# A nanobody against a stress responsive A/B barrel domain

The surface this nanobody covers consists of alanine-rich helices, adjoining loops and a stretch of strand. It belongs to a stress responsive A/B barrel domain from Streptosporangiales. All structures and binding outcomes here are computed predictions, not measurements.

Target sequence: MLRHIIMLRWTPEATEDQKKAAEAGFRALPGAIAQIRGLACGPDLGLSTGAHDFAAVLDFDGADDWRVYQGHPAHRALVDGLIRPILDERASVQFDV

Starting nanobody: QWQLVESGGGLVQAGGSLRLSCTASGFTFSDYVMGWYRQTAGNEREWVAAITTQGIALYADSVKGRFTISRDNAKNTVYLQMNSLKPEDTAVYYCAAKRESPRGGSVGPEYWGQGTPVTVSS

A model of the two together, with the target as the first chain:
Amino acid sequence: MLRHIIMLRWTPEATEDQKKAAEAGFRALPGAIAQIRGLACGPDLGLSTGAHDFAAVLDFDGADDWRVYQGHPAHRALVDGLIRPILDERASVQFDV
Amino acid sequence: QWQLVESGGGLVQAGGSLRLSCTASGFTFSDYVMGWYRQTAGNEREWVAAITTQGIALYADSVKGRFTISRDNAKNTVYLQMNSLKPEDTAVYYCAAKRESPRGGSVGPEYWGQGTPVTVSS
Repeated sequence: MLRHIIMLRWTPEATEDQKKAAEAGFRALPGAIAQIRGLACGPDLGLSTGAHDFAAVLDFDGADDWRVYQGHPAHRALVDGLIRPILDERASVQFDV
Repeated sequence: QWQLVESGGGLVQAGGSLRLSCTASGFTFSDYVMGWYRQTAGNEREWVAAITTQGIALYADSVKGRFTISRDNAKNTVYLQMNSLKPEDTAVYYCAAKRESPRGGSVGPEYWGQGTPVTVSS
């Protein structure tokens, strides 16, 4: 099982509606992308300073399925339409679980 | 007992328009992400568009700018307005539903319609 973790920081100009739309977009991905075995995502709770603003955890059977996800039209629609317009910083990591 | 019923498919010339409808029953429509898929013979279903419970629309690059997905929760209906149709849009179009979960969920749509055929002639 490959686990993909994304951490996002929004621009100061990002509106609450834009942030909610990006979250809704992530939650729509499992219905569109069959390779997603699991999804957990949400805004940071504000428990520590220096944290990113949003995180998503996605699980795949392996690297080939992760590559299908990366190239999938629904993933591109989310990134280009909802994330990139409000994105300041992105970090990610993939590891075996 | 759930049901998704597509309608509005047919034969149209290239450059024309069609509006597909999908009416849902047997589940709480407003809790579901609604989507449109299409399938040509011998191929897997291809994702076309989705609309979230909050009305946020996502589109495949191949249809962006030409197709519009919308929903009317009062009528339990999702629509796909298809403009500037091309011969490569020829397919059977399927409506699908997946419950929006706070923590994500299982793989793929939970409910599927029977499909409505669309043919775009050159």

Numbering runs sequentially along each chain and follows no antibody scheme. Every substitution is in the binder, whose variable loops are CDR1, CDR2 and CDR3.

## CDR3 and CDR2 along the helices and strand

Glu110 in CDR3 has no steady contact with the target. Would glutamate 110 to arginine be worth keeping? No, predicted binding declines, and the starting design stays. The variant has no reliably modelled position on the target, so contacts cannot explain the loss.

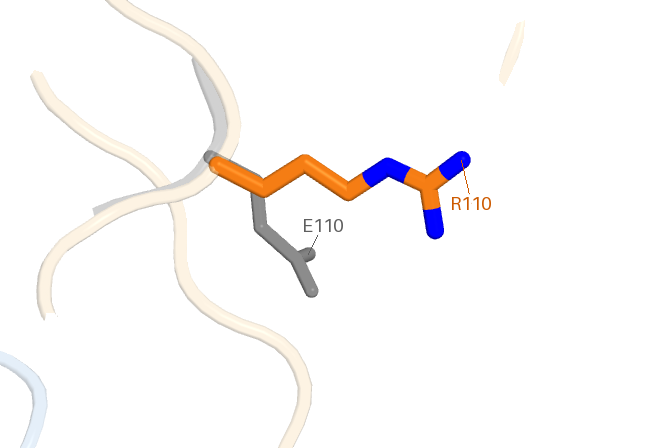
Glutamate 110 to arginine, with the old side chain gray and the new one orange; target residues, blue in other close-ups, are too distant to appear. Each close-up shows one of several predicted models, with close polar atoms joined by dashes; the description keeps to bonds found in a majority of the models.

Ile56 in CDR2 rests against target Ala21. Does isoleucine 56 to valine improve the fit? Yes, predicted binding improves, and the substitution is carried forward. Val56 meets target Ala21, Ala24 and Leu82, which suggests that the shorter branched side chain settles more easily against these helices.

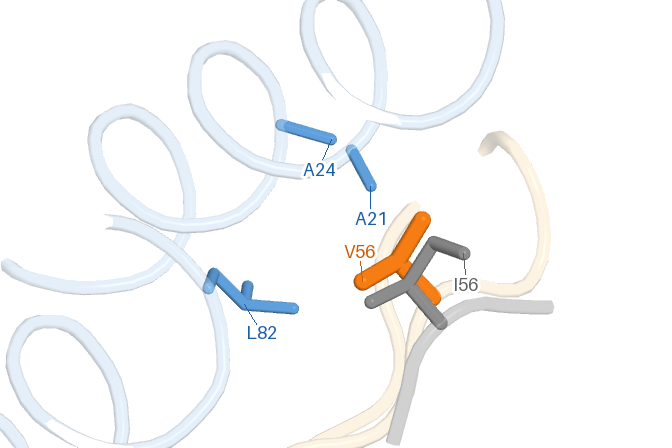
Isoleucine 56 to valine, beside target Ala21, Ala24 and Leu82.

In CDR3, Gly105 grazes target Arg37, Gly38 and Leu39, while Gly108 skims target Pro30 and Gly31. With glycine 105 to alanine and glycine 108 to alanine, is the nanobody expected to keep, gain or lose binding? It is likely to lose a great deal, so both glycines stay. No dependable complex emerges. The added methyl groups may crowd the target or restrict the loop's bends, though neither substitution is tested alone.

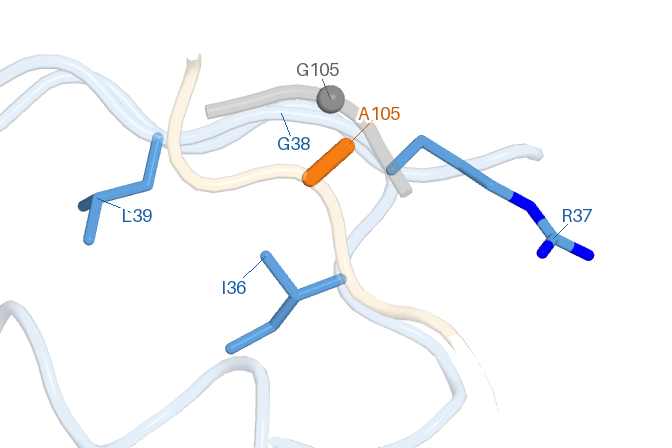
Glycine 105 to alanine, with target Ile36, Arg37, Gly38 and Leu39.

Thr52 in CDR2 touches target Ala24, and Pro109 in CDR3 lies against target Gly31. Do threonine 52 to serine and proline 109 to serine weaken or strengthen binding? They strengthen it in the prediction, and both are kept. Ser52 touches target Ala24 and Ala28, while Ser109 has no lasting contact.

Elsewhere, binder Val33 reaches target Gly31, binder Leu58 trades target Leu82 for Leu78, and binder Glu100 forms a salt bridge with target Arg27. Binder Gly104 loses its backbone hydrogen bond with target Leu39. Smaller, less constrained residues may let the loops resettle, but the credit belongs to the pair.

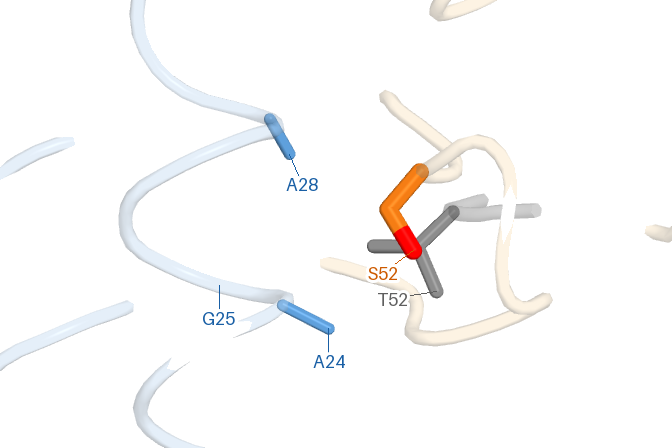
Threonine 52 to serine, near target Ala24, Gly25 and Ala28.

Ser106 in CDR3 brushes target Arg37 and Gly38, and binder Glu110 still lacks a steady partner. Is a variant with serine 106 to arginine and glutamate 110 to arginine better, worse or tied? It is predicted to be better, and becomes the best design so far. Arg106 only brushes the same residues, but Arg110 hydrogen-bonds to the backbone of target Gly31.

The backbones of binder Ser101 and Pro102 bond to target Arg27, and binder Leu58 regains target Leu82, while the contact just gained by Val33 and the Glu100 salt bridge disappear. Since Arg110 alone fares worse in the starting design, its value probably depends on Arg106 or the substitutions kept earlier.

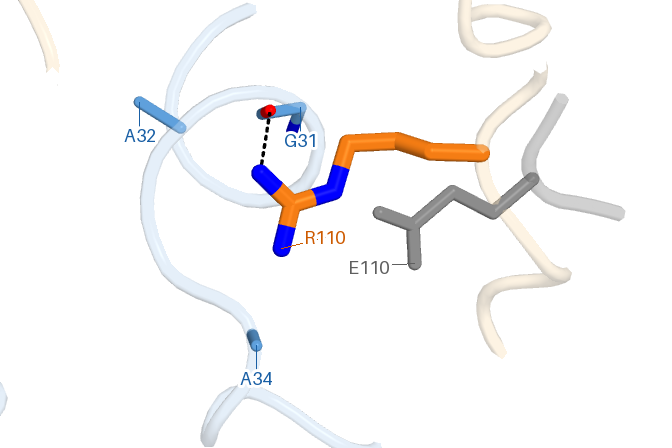
Glutamate 110 to arginine, with target Gly31, Ala32 and Ala34.

Binder Ser52 now sits against target Ala24, and binder Arg110 bonds to target Gly31. Do serine 52 to tyrosine and arginine 110 to asparagine hurt binding? Yes, predicted binding falls sharply, and neither is kept. The variant cannot be placed with confidence. Tyrosine may be too bulky beside the helix, and asparagine too short to reach the target's backbone.

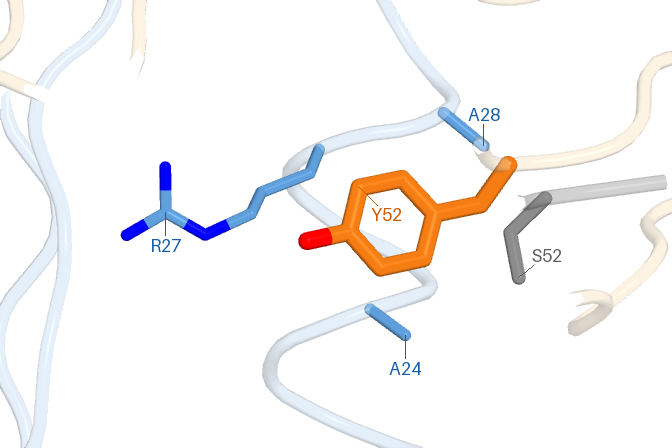
Serine 52 to tyrosine, beside target Ala24, Arg27 and Ala28.

Would arginine 110 to leucine, replacing the side chain that bonds to target Gly31, be worth adopting alone? No, predicted binding declines, so arginine stays. Leu110 finds no stable contact. Binder Glu100 regains its salt bridge, but binder Leu58 loses target Leu82 and binder Pro102 loses its bond to target Arg27. Leucine's side chain cannot donate a hydrogen bond to a backbone carbonyl, which plausibly explains the loss.

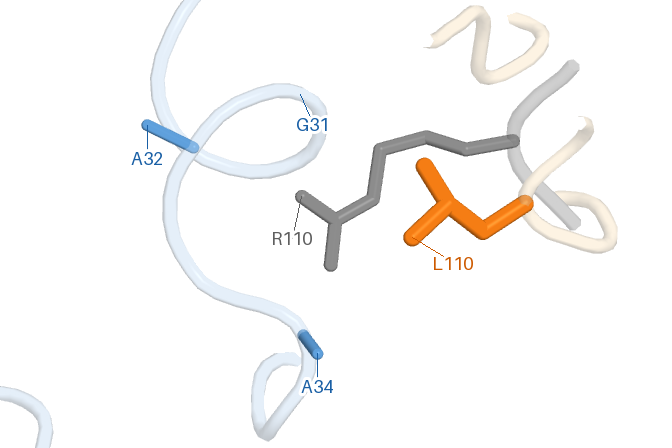
Arginine 110 to leucine, near target Gly31, Ala32 and Ala34.

In the best design so far, Ser52 touches target Ala24, and Gly105 bonds backbone to backbone with target Leu39. Do serine 52 to aspartate and glycine 105 to alanine improve complementarity? No, computed binding is far worse, and both are dropped. No convincing bound arrangement appears. A charge beside nonpolar alanine could be costly, as could a methyl group where the backbones meet; this trial cannot separate them.

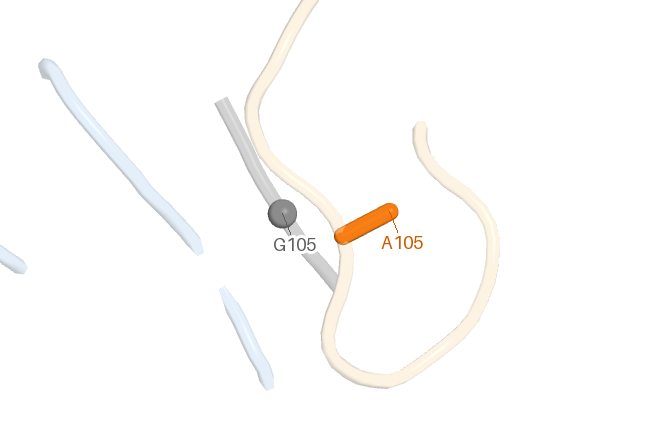
Glycine 105 to alanine, with no target residue near enough to show.

## CDR1 and CDR2 on the helical face

Val33 in CDR1 leans on target Ala28. Is valine 33 to threonine expected to keep, gain or lose binding? It is likely to gain, and Thr33 joins the best design so far. It touches the same alanine, so the contacts do not explain the gain. Threonine has nearly the same shape, and its hydroxyl may suit a partly exposed position.

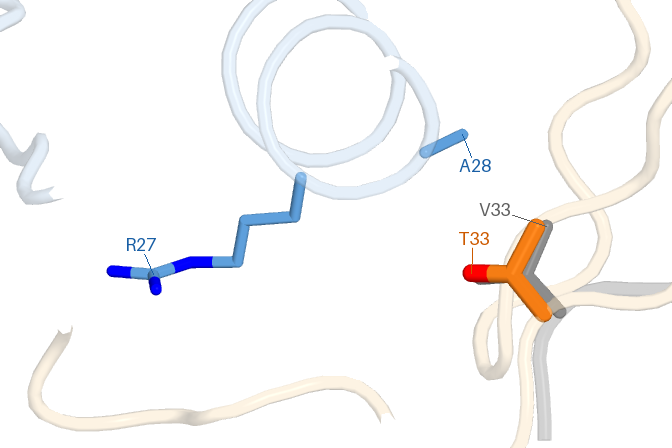
Valine 33 to threonine, beside target Arg27 and Ala28.

Leu58 in CDR2 nestles against target Ala77, Leu78 and Leu82. Does leucine 58 to phenylalanine weaken or strengthen binding? It greatly weakens predicted binding, and leucine stays. The ring retains those partners and adds target Gly25. More contact need not mean a better fit: the rigid ring may be too large for this space between helices.

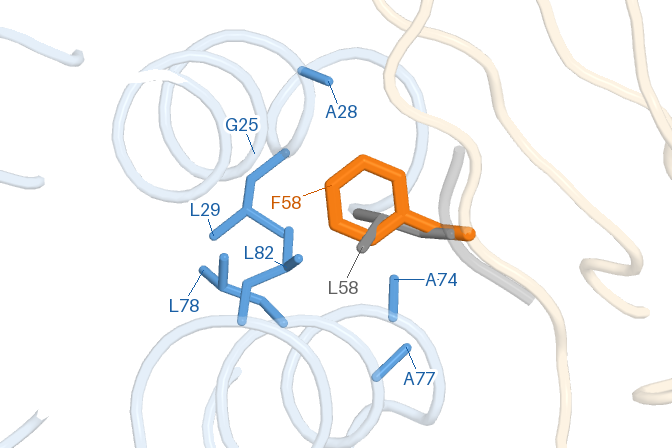
Leucine 58 to phenylalanine, among target residues including Gly25, Ala77, Leu78 and Leu82.

At that same nonpolar patch, is leucine 58 to aspartate better, worse or a tie? It is far worse in the prediction and is set aside. The nanobody has no trustworthy placement on the target. Burying a carboxylate there would probably cost its hydration without supplying a polar partner.

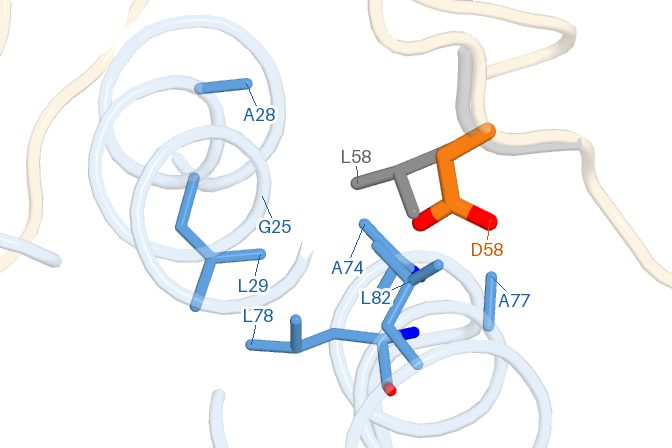
Leucine 58 to aspartate, overlaid on the earlier design's pose, near target residues including Ala77, Leu78 and Leu82.

## CDR2 and CDR3 from target Ala21 to the strand

Binder Val56 contacts target Ala21 and Ala24, while the backbone of Pro102 in CDR3 bonds to target Arg27. Do valine 56 to leucine and proline 102 to aspartate hurt binding? Yes, modelled binding suffers badly, and neither is retained. Leu56 adds target Leu82, but Asp102 holds no steady contact.

Binder Ser101 switches its hydrogen bonding from target Arg27 to the backbone of target Leu39, and binder Leu58 loses target Leu78. Binder Tyr37 and Ser52 gain contact with target Ala32 and Ala28, respectively. The loosened hold on Arg27 may matter, although the larger Leu56 could also contribute.

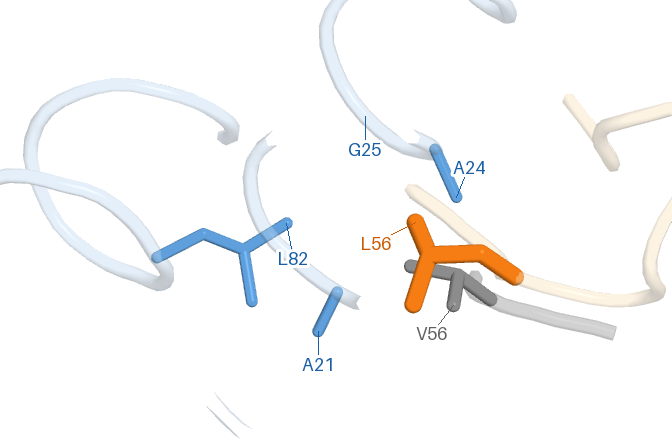
Valine 56 to leucine, with target Ala21, Ala24, Gly25 and Leu82.

Would proline 102 to threonine, at that same backbone link to target Arg27, be worth keeping? Not especially: predicted binding barely changes, and proline remains. Thr102 only grazes the arginine, suggesting that neither the proline ring nor this particular hydrogen bond is essential.

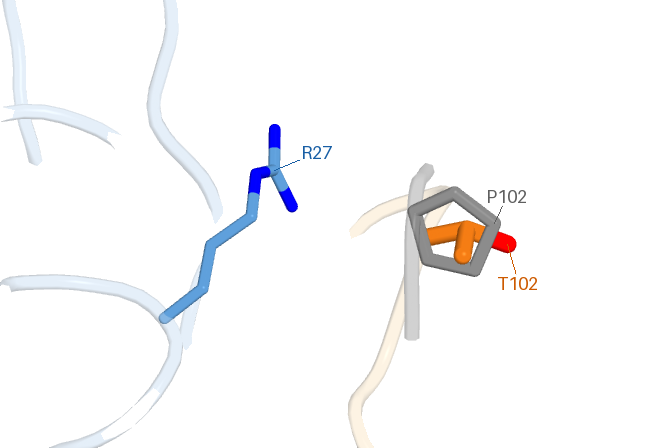
Proline 102 to threonine, beside target Arg27.

Binder Arg106 lightly touches target Met1, Arg37 and Gly38, and binder Arg110 now bonds to the backbones of target Pro30 and Gly31. Do arginine 106 to tyrosine and arginine 110 to leucine improve the fit? No, predicted binding worsens greatly, so both arginines stay. Tyr106 skims target Arg37 and Gly38, Leu110 rests on target Gly31, and binder Tyr37 gains packing against target Ala32. The lost hydrogen bonds probably contribute, since Leu110 is also unfavorable alone, and Tyr106 may add to the cost.

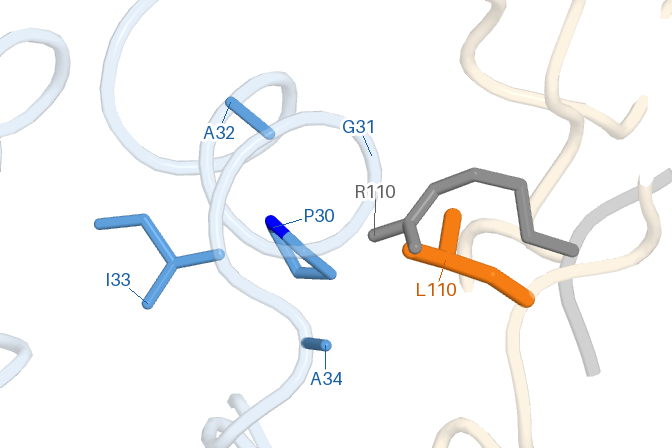
Arginine 110 to leucine, along target Pro30 through Ala34.

Glu100 in CDR3 lies against target Arg27. Is glutamate 100 to methionine expected to keep, gain or lose binding? A large loss is predicted, and glutamate stays. Met100 touches target Arg27, Pro30 and Leu39. Target Ala28 exchanges binder Thr33 for Ser52 and Leu58, and binder Ser101 loses its bond to target Arg27. A negative charge near that arginine may be worth more than extra nonpolar contact, even without a persistent salt bridge.

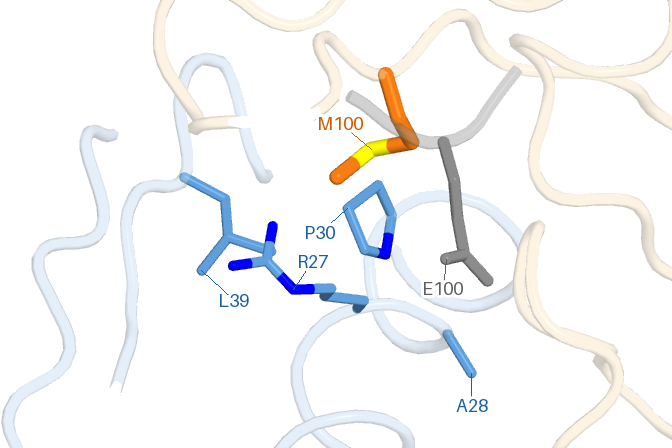
Glutamate 100 to methionine, with target Arg27, Ala28, Pro30 and Leu39.

Binder Val56 covers target Ala21 and Ala24, and binder Arg110 bonds to target Pro30 and Gly31. Do valine 56 to alanine and arginine 110 to aspartate weaken or strengthen binding? They severely weaken it in the prediction, and neither is kept. Ala56 retains only target Ala24, and Asp110 has no steady partner. Binder Thr33 and Lys98 gain hydrogen bonds to the backbones of target Arg27 and Pro30, respectively, and binder Ser52 reaches target Ala28. These apparently cannot offset reduced packing, an acid near backbone carbonyls, or both.

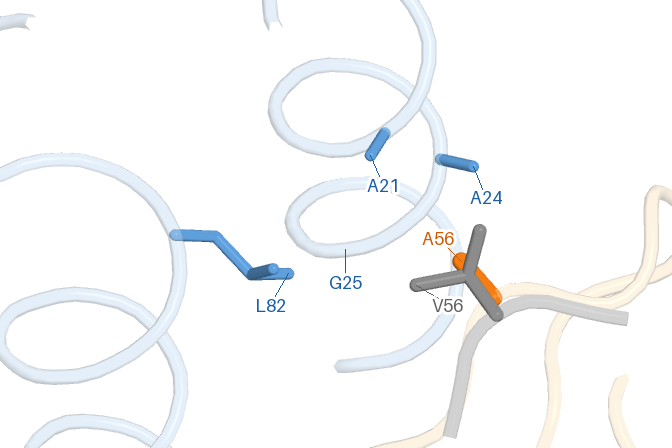
Valine 56 to alanine, near target Ala21, Ala24, Gly25 and Leu82.

## What this target wants from a binder

The best design overall carries Thr33, Ser52, Val56, Arg106, Ser109 and Arg110. It is predicted to bind far better than the start, with a confidently modelled interface.

Final nanobody: QWQLVESGGGLVQAGGSLRLSCTASGFTFSDYTMGWYRQTAGNEREWVAAISTQGVALYADSVKGRFTISRDNAKNTVYLQMNSLKPEDTAVYYCAAKRESPRGGRVGSRYWGQGTPVTVSS

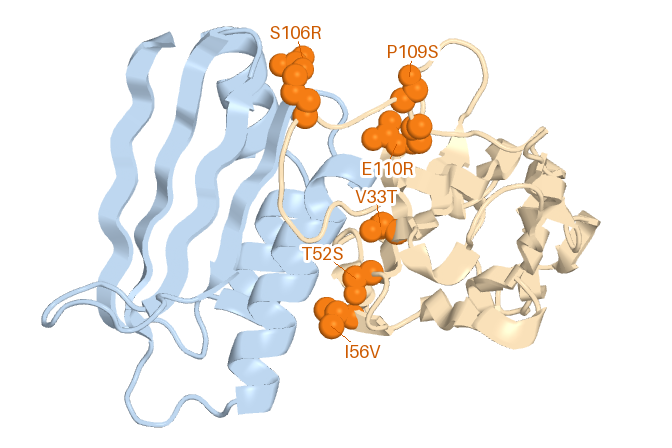
The whole final complex, with the target pale blue, the binder pale orange and side chains that differ from the start as orange spheres.

Against the helices, the predictions favor modest, uncharged binder side chains: threonine at 33 on target Ala28, valine at 56 on target Ala21 and Ala24, and leucine at 58 on target Ala77, Leu78 and Leu82. Binder Ser52 fits this pattern, though it is supported only together with Ser109.

In CDR3, they favor glutamate at 100 beside target Arg27 and, in the final setting that includes Arg106, arginine at 110 to donate hydrogen bonds to target Pro30 and Gly31. The backbones of binder Ser101 and Pro102 hold target Arg27, though position 102 tolerates threonine. Binder Gly105 and Val107 pair with the target's strand at Leu39 and Arg37.

Other modelled contacts go untested. Binder Tyr37 bonds to the backbone of target Gly31 and Ala32, binder Trp47 covers target Ala32 and His72 through Ala74, binder Asp61 forms a salt bridge with target Arg76, and binder Lys98 lies over target Pro30 and Gly31.

In the binder, the predictions disfavor phenylalanine or aspartate at 58, methionine at 100 and leucine at 110. Less certainly, because the evidence comes from paired substitutions, they argue against bulk or negative charge at 52, resizing Val56, aspartate at 102, short polar residues at 110, and replacing Gly105 and Gly108.